The target is the acyl-coenzyme A thioesterase THEM4 from Chloroflexota.

Target sequence: MREKIREHGSCFVCGKANPNSIGVEWYLDDDKKIEANFIFTIHHQGPPGYVHGGASAAVLDEAMGLAIWQAGYHAVTVNLMIDYRKPVPLGEPILIRGAMSGKAKRRIETSGEILLPDRSVAVFAKGIYVEGAHFLDQDAIQNFESKNG

Starting minibinder: MKWKVKRRKVNMESLLEELGAKSEIVVVLQAYDEKGNLLYAGLLYYDKDDNVVVNFPREGIEIKKKSVKEVLKELEKYFGKVPPSEEVEKKLNE

A model of the two together, with the target as the first chain:
């Protein structure tokens, strides 16, 4: 059974308090992997009829970052590699996934993908995240993770 | 606003499980403005209890009723205009 993950306030990808958010609702499966189904519309169009590559990257970054945070680590994105294999169409159901793939000291590696309805991988990602970045402290992390009531 | 209605076979078990879908067959509902911009997109399908469900993930809309006509009547409250129920039923039951 998949568990729904709490949205992050004003987050660009999942925040319900942000009217300009993409609006993805994330789930955590039994293997600590992050998943979401979604359908993009005109709000995130790049080429006519297709999703902007940046929007694909944003949802993949969020999925991979959430996998880290759900595993108990607080880290920030320091590198994203995005492999655009197929265009992602607007108006079609897609599956977005992210997971940790490894950790060495403060460096955390992740992978992510966007699947089309035929199960093919349209976009693949690898991410590198670093724990304890100098510009984040525990109060800022706690406030970011808190639900605004 | 103009609606397009498309039948799709979804080959993603995780998506079908999340939806509670009876089978891999879904109907994709797409609303375009007069300039051809895709404003809204959602899925309509049978669940495992043979109810008709419509889900618009970005808008957070989920409606479950006994028939396509009932679902679309409720959906009309959100969008003002909906696709014809006969077209949706045809695609759903093709």
């Amino acid at each position: 059974m998949r568990e729904k993950i709490r949205e992050h306030g004003s987050c660009f990808v999942c925040g319900k308090a942000n009217p300009n958010s993409i609006g993805v609702e994330w789930y955590l499966d039994d293997d600590k992997k992050i998943e979401a189904n979604f359908i993009f519309t005109i709000h995130h169009q790049g080429p006519p009829g297709y999703v902007h590559g940046g929007a694909s990257a944003a949802v993949l970054d969020e999925a991979m970052g959430l996998a880290i945070w759900q595993a108990g680590y607080h880290a920030v994105t320091v590198n994203l590699m995005i492999d655009y294999r197929k265009p992602v169409p607007l108006g079609e159901p897609i599956l977005i996934r992210g997971a940790m793939s490894g950790k060495a000291k403060r460096r955390i590696e992740t992978s992510g993908e966007i699947l089309l309805p035929d199960r093919s991988v349209a976009v693949f990602a690898k991410g590198i995240y670093v724990e304890g970045a100098h510009f984040l402290d525990q109060d800022a992390i706690q406030n970011f993770e808190s639900k605004n009531g | 606003m103009k609606w397009k209605v498309k039948r799709r076979k979804v080959n993603m078990e995780s998506l079908l499980e999340e939806l509670g879908a009876k089978s891999e067959i879904v109907v994709v509902l797409q609303a375009y403005d007069e300039k051809g911009n895709l404003l809204y997109a959602g899925l309509l399908y049978y669940d495992k209890d043979d109810n008709v469900v419509v889900n618009f993930p970005r808008e957070g809309i989920e409606i479950k009723k006994k028939s396509v006509k009932e679902v679309l009547k409720e959906l009309e409250k959100y969008f003002g205009k909906v696709p014809p129920s006969e077209e949706v039923e045809k695609k759903l039951n093709e």

All structures and binding effects here are computed predictions, not measurements, and may be mistaken.

## Mutant 1

With Arg8→Gln, the binder was predicted to bind about as well as the starting design, which remained the parent. Arg8, on the first strand, had formed a salt bridge with target Glu92, whereas glutamine rested against target Pro117. That salt bridge seemed dispensable, or else new contacts made up for it.

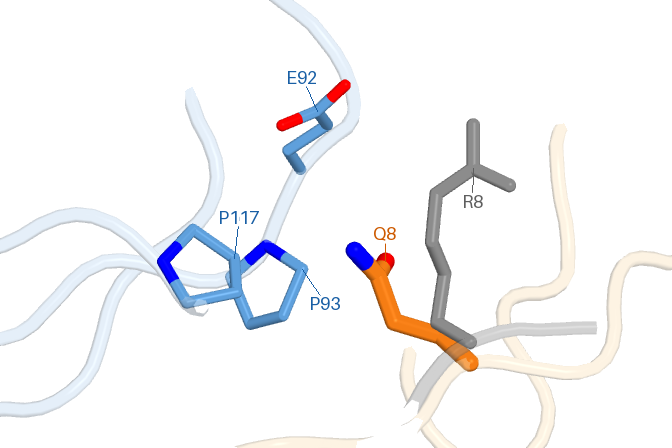
Arg8→Gln near target Glu92, Pro93 and Pro117, with the old side chain gray, the new one orange and target residues blue. Dashes in these pictures mark polar contacts in a single prediction; a bond that most other predictions lack is treated as absent in the text.

## Mutant 2

Arg8→His/Leu39→Phe gave a poorer predicted binder than the parent, with no reliable placement on the target. Arg8 had paired with target Glu92, while Leu39, on the third strand, had only grazed target Thr41 and Ile42. Since glutamine was tolerated at position 8, the bulky phenylalanine was a suspect, but histidine could not be cleared.

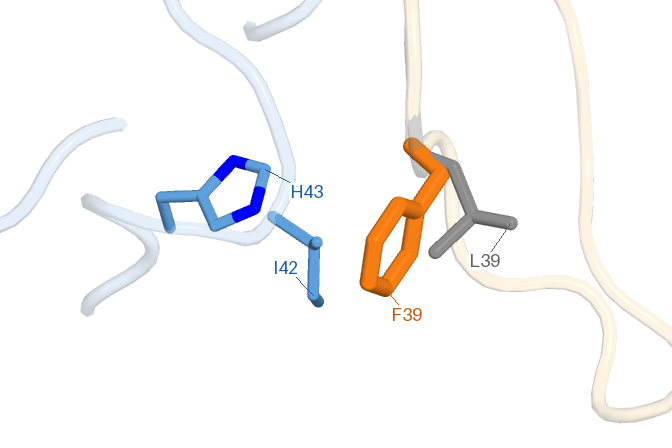
Leu39→Phe beside target Ile42 and His43.

## Mutant 3

Met12→Asp/Ser14→Ile was predicted to bind worse, and its docking was uncertain. The loop residue Met12 had lain against a hydrophobic patch of target Ile94, Leu95, Leu115, Leu116 and Pro117, a costly place to bury a charge. Ser14, in the first helix, had hydrogen-bonded to target Glu35, which an isoleucine side chain cannot do. Either change could have been responsible.

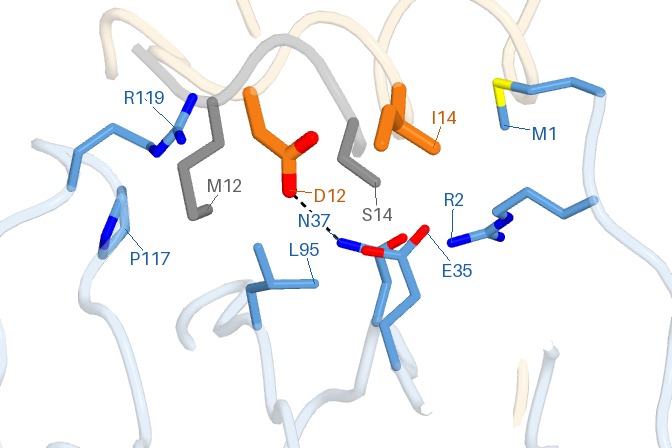
Met12→Asp/Ser14→Ile with target Arg2, Glu35, Asn37, Leu95 and Pro117.

## Mutant 4

The Asn11→Pro/Gln30→Glu mutant was a poorer predicted binder and lacked a dependable bound structure. Asn11 had used its backbone to hydrogen-bond with target Pro117 and Arg119, and Gln30, on the second strand, had bonded to the backbone of target Gly91. Proline has no backbone NH and glutamate no side-chain donor, so both changes may have cost hydrogen bonds.

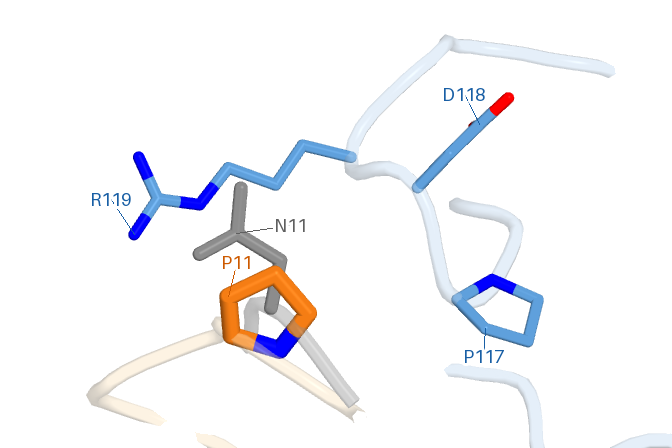
Asn11→Pro beside target Pro117, Asp118 and Arg119.

## Mutant 5

Met12→Gly alone was predicted to bind worse than the parent. No convincing complex emerged. Removing the side chain presumably left the patch around target Leu95 and Leu116 uncovered and loosened the binder's loop, suggesting that position 12 was an anchor.

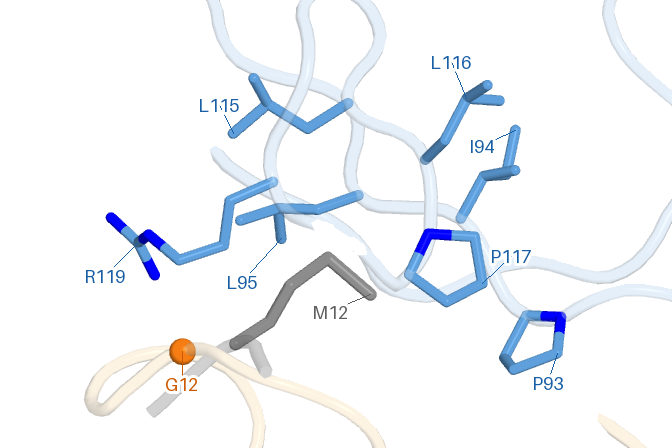
Met12→Gly facing target Ile94, Leu95, Leu115, Leu116 and Pro117.

## Mutant 6

Asn11→Glu/Leu39→Ile produced a better predicted binder and became the parent. Glu11 kept the backbone bond to target Pro117 and the contacts with Asp118 and Arg119, though not the hydrogen bond to Arg119. Ile39 still only brushed the target, while binder Ser14 gained a hydrogen bond to target Arg97. A negative charge near target Arg119 may have helped, but no salt bridge appeared, and neither change was tested alone.

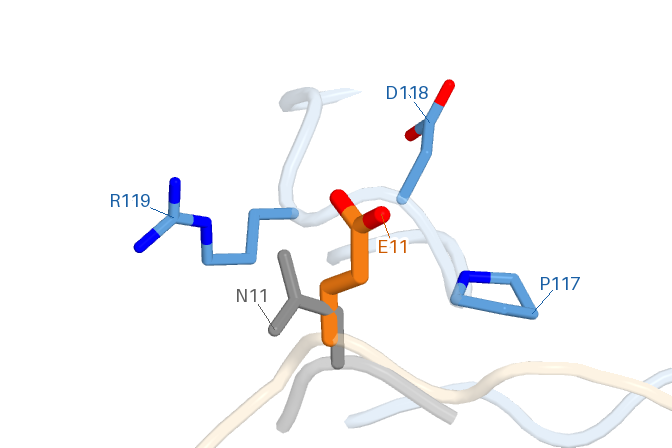
Asn11→Glu next to target Pro117, Asp118 and Arg119.

## Mutant 7

Leu15→Gln/Arg58→Val was predicted to bind worse than this new parent. In the helix, Gln15 kept leucine's contact with target Asn37 and added a hydrogen bond to it. Val58, in a loop, still touched target Phe38 but lost arginine's packing and hydrogen bond with target His43. Either that loss or the greater polarity at position 15 could have outweighed the new bond.

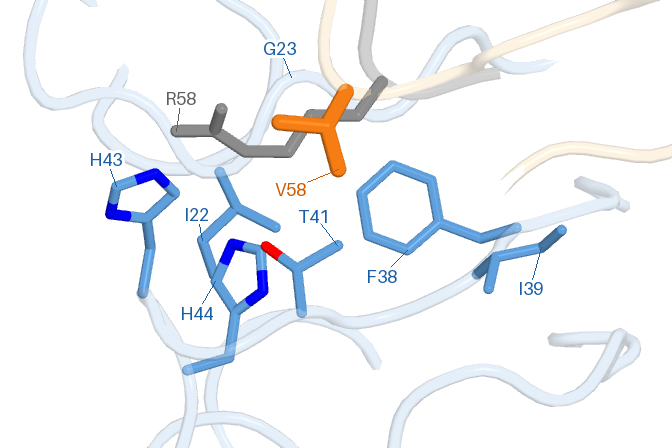
Arg58→Val among target Phe38, Ile39, Thr41 and His43.

## Mutant 8

Glu18→Trp made a poorer predicted binder. The helical Glu18 had formed a salt bridge with target Arg2 and hydrogen bonds with target Asn37. Tryptophan gave these up, although its backbone bonded to Arg2 and its ring spread onto target Tyr27, Glu35 and Ala36. Broader contact apparently did not compensate at this largely polar site.

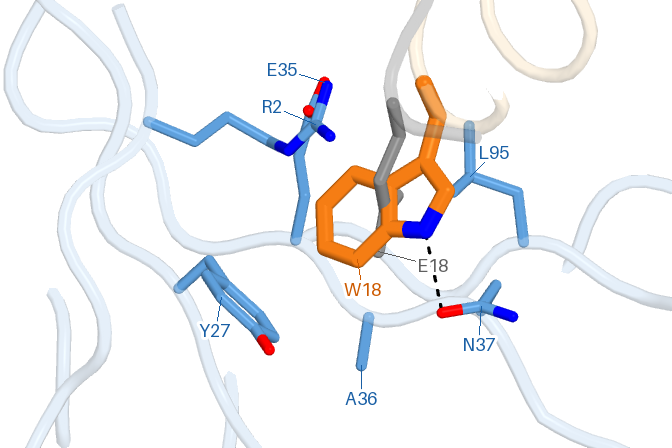
Glu18→Trp near target Arg2, Tyr27, Glu35, Ala36 and Asn37.

## Mutant 9

Met12→Phe/Glu18→Asp was predicted to bind better, and both changes were carried forward. Phe12 covered the same hydrophobic patch as methionine, perhaps more snugly with its rigid ring. The shorter Asp18 kept the salt bridge to target Arg2 and lost the bonds to target Asn37, but escaped the nearby like charge of target Glu35. Binder Lys6 also gained a salt bridge with target Glu92, and binder Val10 reached target Pro93. Either change might have driven the gain.

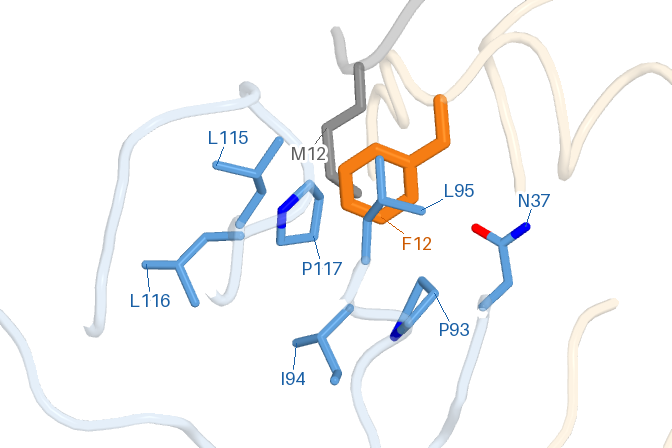
Met12→Phe against target Pro93, Ile94, Leu95, Leu115, Leu116 and Pro117.

## Mutant 10

Ala31→Gly yielded a better predicted binder, which took over as parent. Neither residue at this second-strand position made a lasting contact with the target, so the contacts did not explain the result.

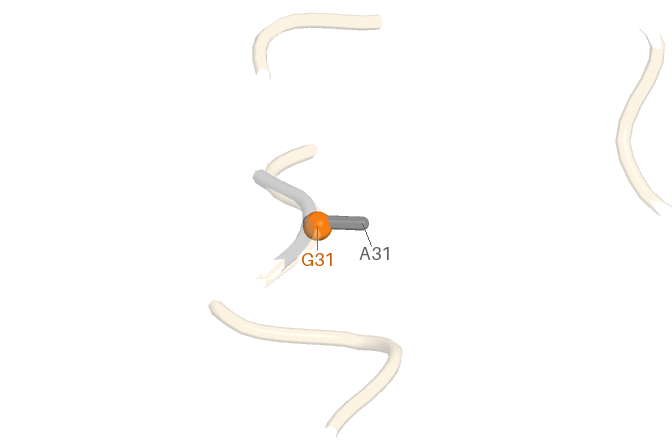
Ala31→Gly, with no target residue close enough to be drawn.

## Mutant 11

With Leu38→Tyr, the binder was predicted to bind worse. Leu38, in a loop, had nestled against target Thr41, Leu90 and Gly91 and shared a backbone hydrogen bond with target Ile42. Tyrosine touched the same residues but lost that bond, and binder Asn37 lost contact with Ile42. The larger ring probably pushed the loop out of position.

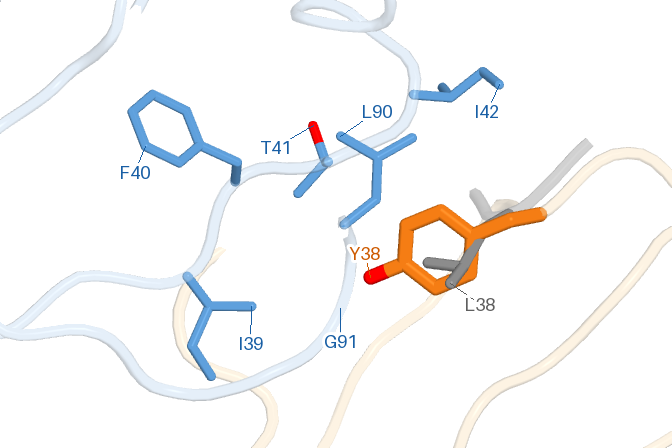
Leu38→Tyr among target Thr41, Ile42, Leu90 and Gly91.

## Mutant 12

Phe12→Ile was a poorer predicted binder than the parent. Isoleucine stayed on the hydrophobic patch but no longer reached target Pro93 or Ile94, and binder Lys6, Val10 and Glu11 lost interactions too. Hydrophobicity alone seemed insufficient, as a short, branched side chain could not span the site.

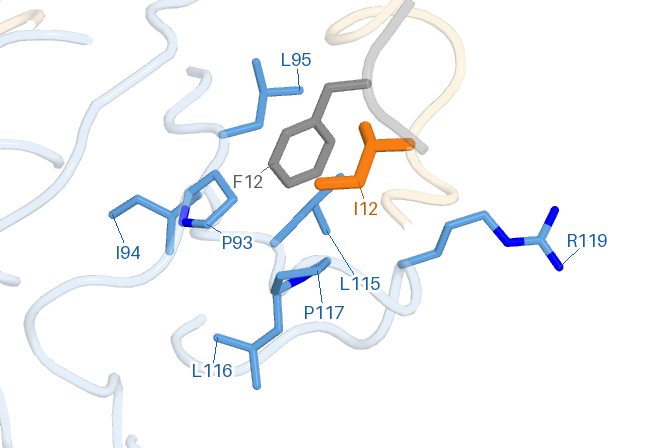
Phe12→Ile facing target Pro93, Ile94, Leu95, Leu115 and Leu116.

## Mutant 13

The Pro57→Leu mutant was predicted to bind worse. Proline had just skimmed target Ile39, and leucine made no persistent contact. Binder Leu38 also lost touch with target Thr41 and Gly91, so proline's stiffness may have helped hold the binder's loops in place.

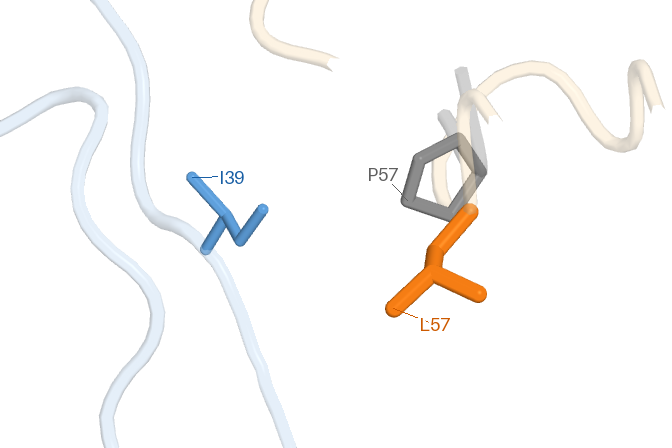
Pro57→Leu near target Ile39.

## Mutant 14

Gln30→Leu/Asn37→Ser was a far poorer predicted binder. Leu30 still lay against target Gly91 but could not hydrogen-bond to its backbone, while Ser37 kept asparagine's contact with target Ile42. The missing bond was a plausible cause, though serine might also have reshaped its loop.

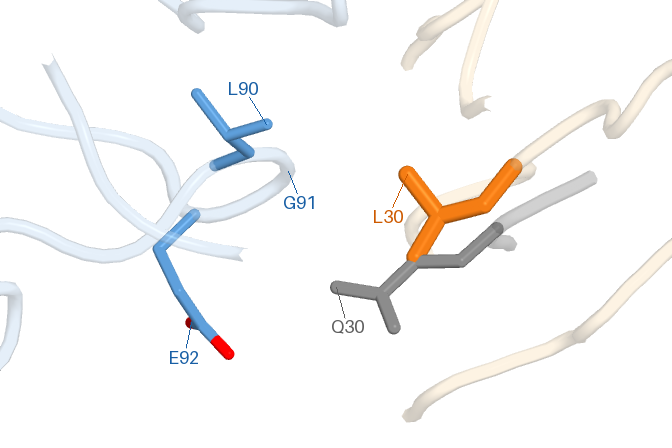
Gln30→Leu beside target Leu90, Gly91 and Glu92.

## Mutant 15

Phe12→Tyr/Leu43→Met was predicted to bind worse than the parent. Tyr12 hydrogen-bonded to the backbone of target Pro93 but lost target Ile94, Leu115, Leu116 and Arg119. Met43, on the third strand, kept leucine's contacts with target Ile39 and Pro93. The hydroxyl may have drawn the ring off the hydrophobic patch, although a cost from methionine could not be excluded.

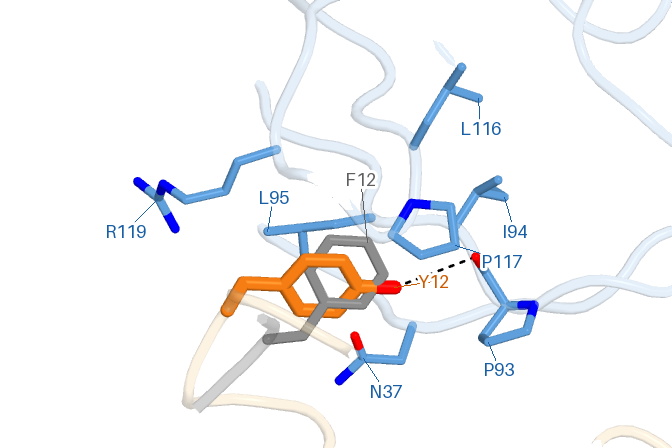
Phe12→Tyr near target Pro93, Ile94, Leu95, Leu116 and Pro117.

## Mutant 16

Asp18→Gln/Arg58→His was an equally good predicted binder, more or less, and the parent was kept. Gln18 replaced the salt bridge to target Arg2 with a hydrogen bond. His58 left target His43, instead touching target Phe38 and bonding to the backbone of target Ile39. Both positions seemed to accept other polar partnerships, unless a gain and a loss had cancelled.

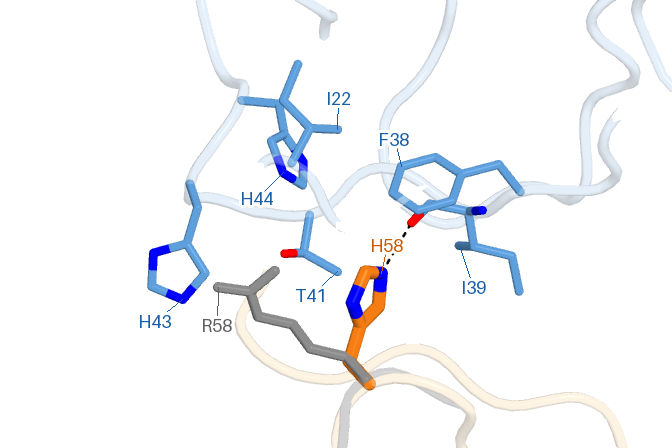
Arg58→His among target Phe38, Ile39, Thr41 and His43.

## Mutant 17

Glu11→Lys/Ala41→Arg was predicted to bind much worse, and could not be docked with confidence. Lysine put a positive charge where Glu11 had adjoined target Arg119. Arginine put a long, charged side chain on the third strand, where Ala41 had fitted against target Gly91. Repulsion, crowding or both could have been at work.

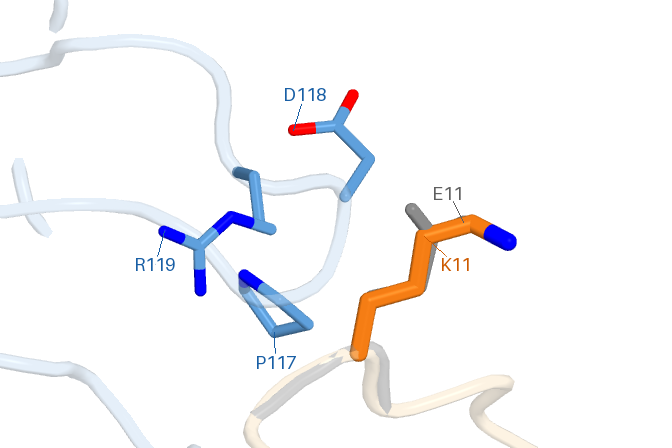
Glu11→Lys beside target Pro117, Asp118 and Arg119.

## Mutant 18

Leu15→Ala/Leu38→Met gave a much poorer predicted binder. Ala15 made only glancing contact with target Asn37, where leucine had packed, and binder Ser14 lost its hydrogen bond to that residue. Met38 kept the backbone bond to target Ile42 but lost target Thr41. Looser packing at either position could have contributed.

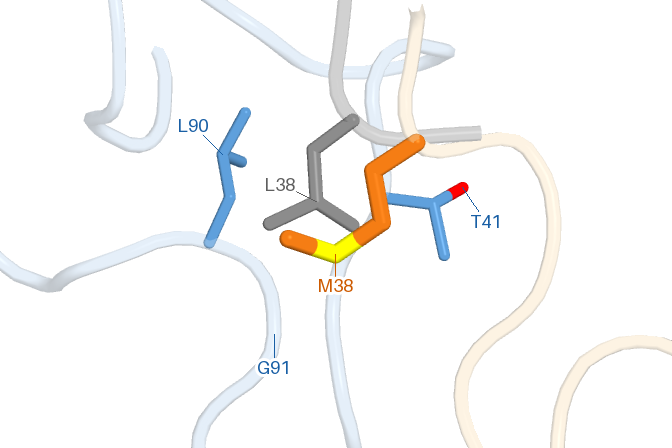
Leu38→Met near target Thr41, Leu90 and Gly91.

## What the target wants

The best design was mutant 10, which carried Asn11→Glu/Met12→Phe/Glu18→Asp/Ala31→Gly/Leu39→Ile. It was a far better predicted binder than the start, with a confidently modelled interface.

Final minibinder: MKWKVKRRKVEFESLLEDLGAKSEIVVVLQGYDEKGNLIYAGLLYYDKDDNVVVNFPREGIEIKKKSVKEVLKELEKYFGKVPPSEEVEKKLNE

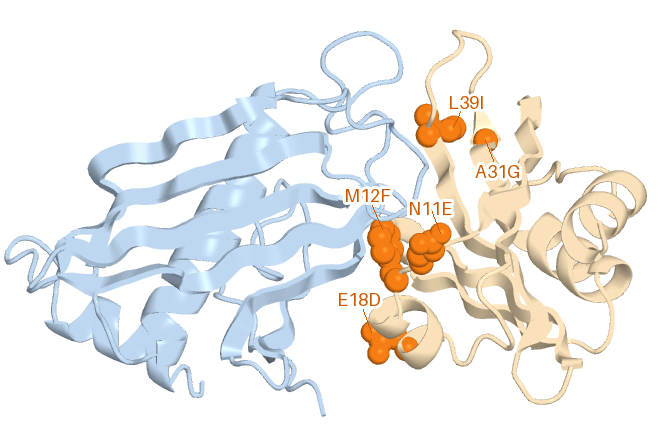
The final complex, with the target pale blue, the binder pale orange and side chains that differ from the start as orange spheres.

The predictions favored a large nonpolar anchor at binder position 12, covering the target's Pro93 to Leu95 and Leu115 to Pro117. The best design used phenylalanine; glycine and isoleucine fared worse, as did mutants containing aspartate or tyrosine. They also favored keeping backbone bonds from binder Glu11 to target Pro117 and from binder Leu38 to target Ile42, where tyrosine was unsuitable.

Around these, the predictions favored polar side chains: binder Asp18 or possibly glutamine facing target Arg2, Ser14 facing target Glu35, Gln30 bonding to target Gly91, and arginine or histidine at position 58. Binder Leu15, Ala41 and Leu43 supplied further packing, while Gly31 and Pro57 seemed to help indirectly. Tryptophan at binder position 18 was disfavored. On the weaker evidence of paired changes, so were proline or lysine at 11, arginine at 41, and a smaller or polar residue at 15.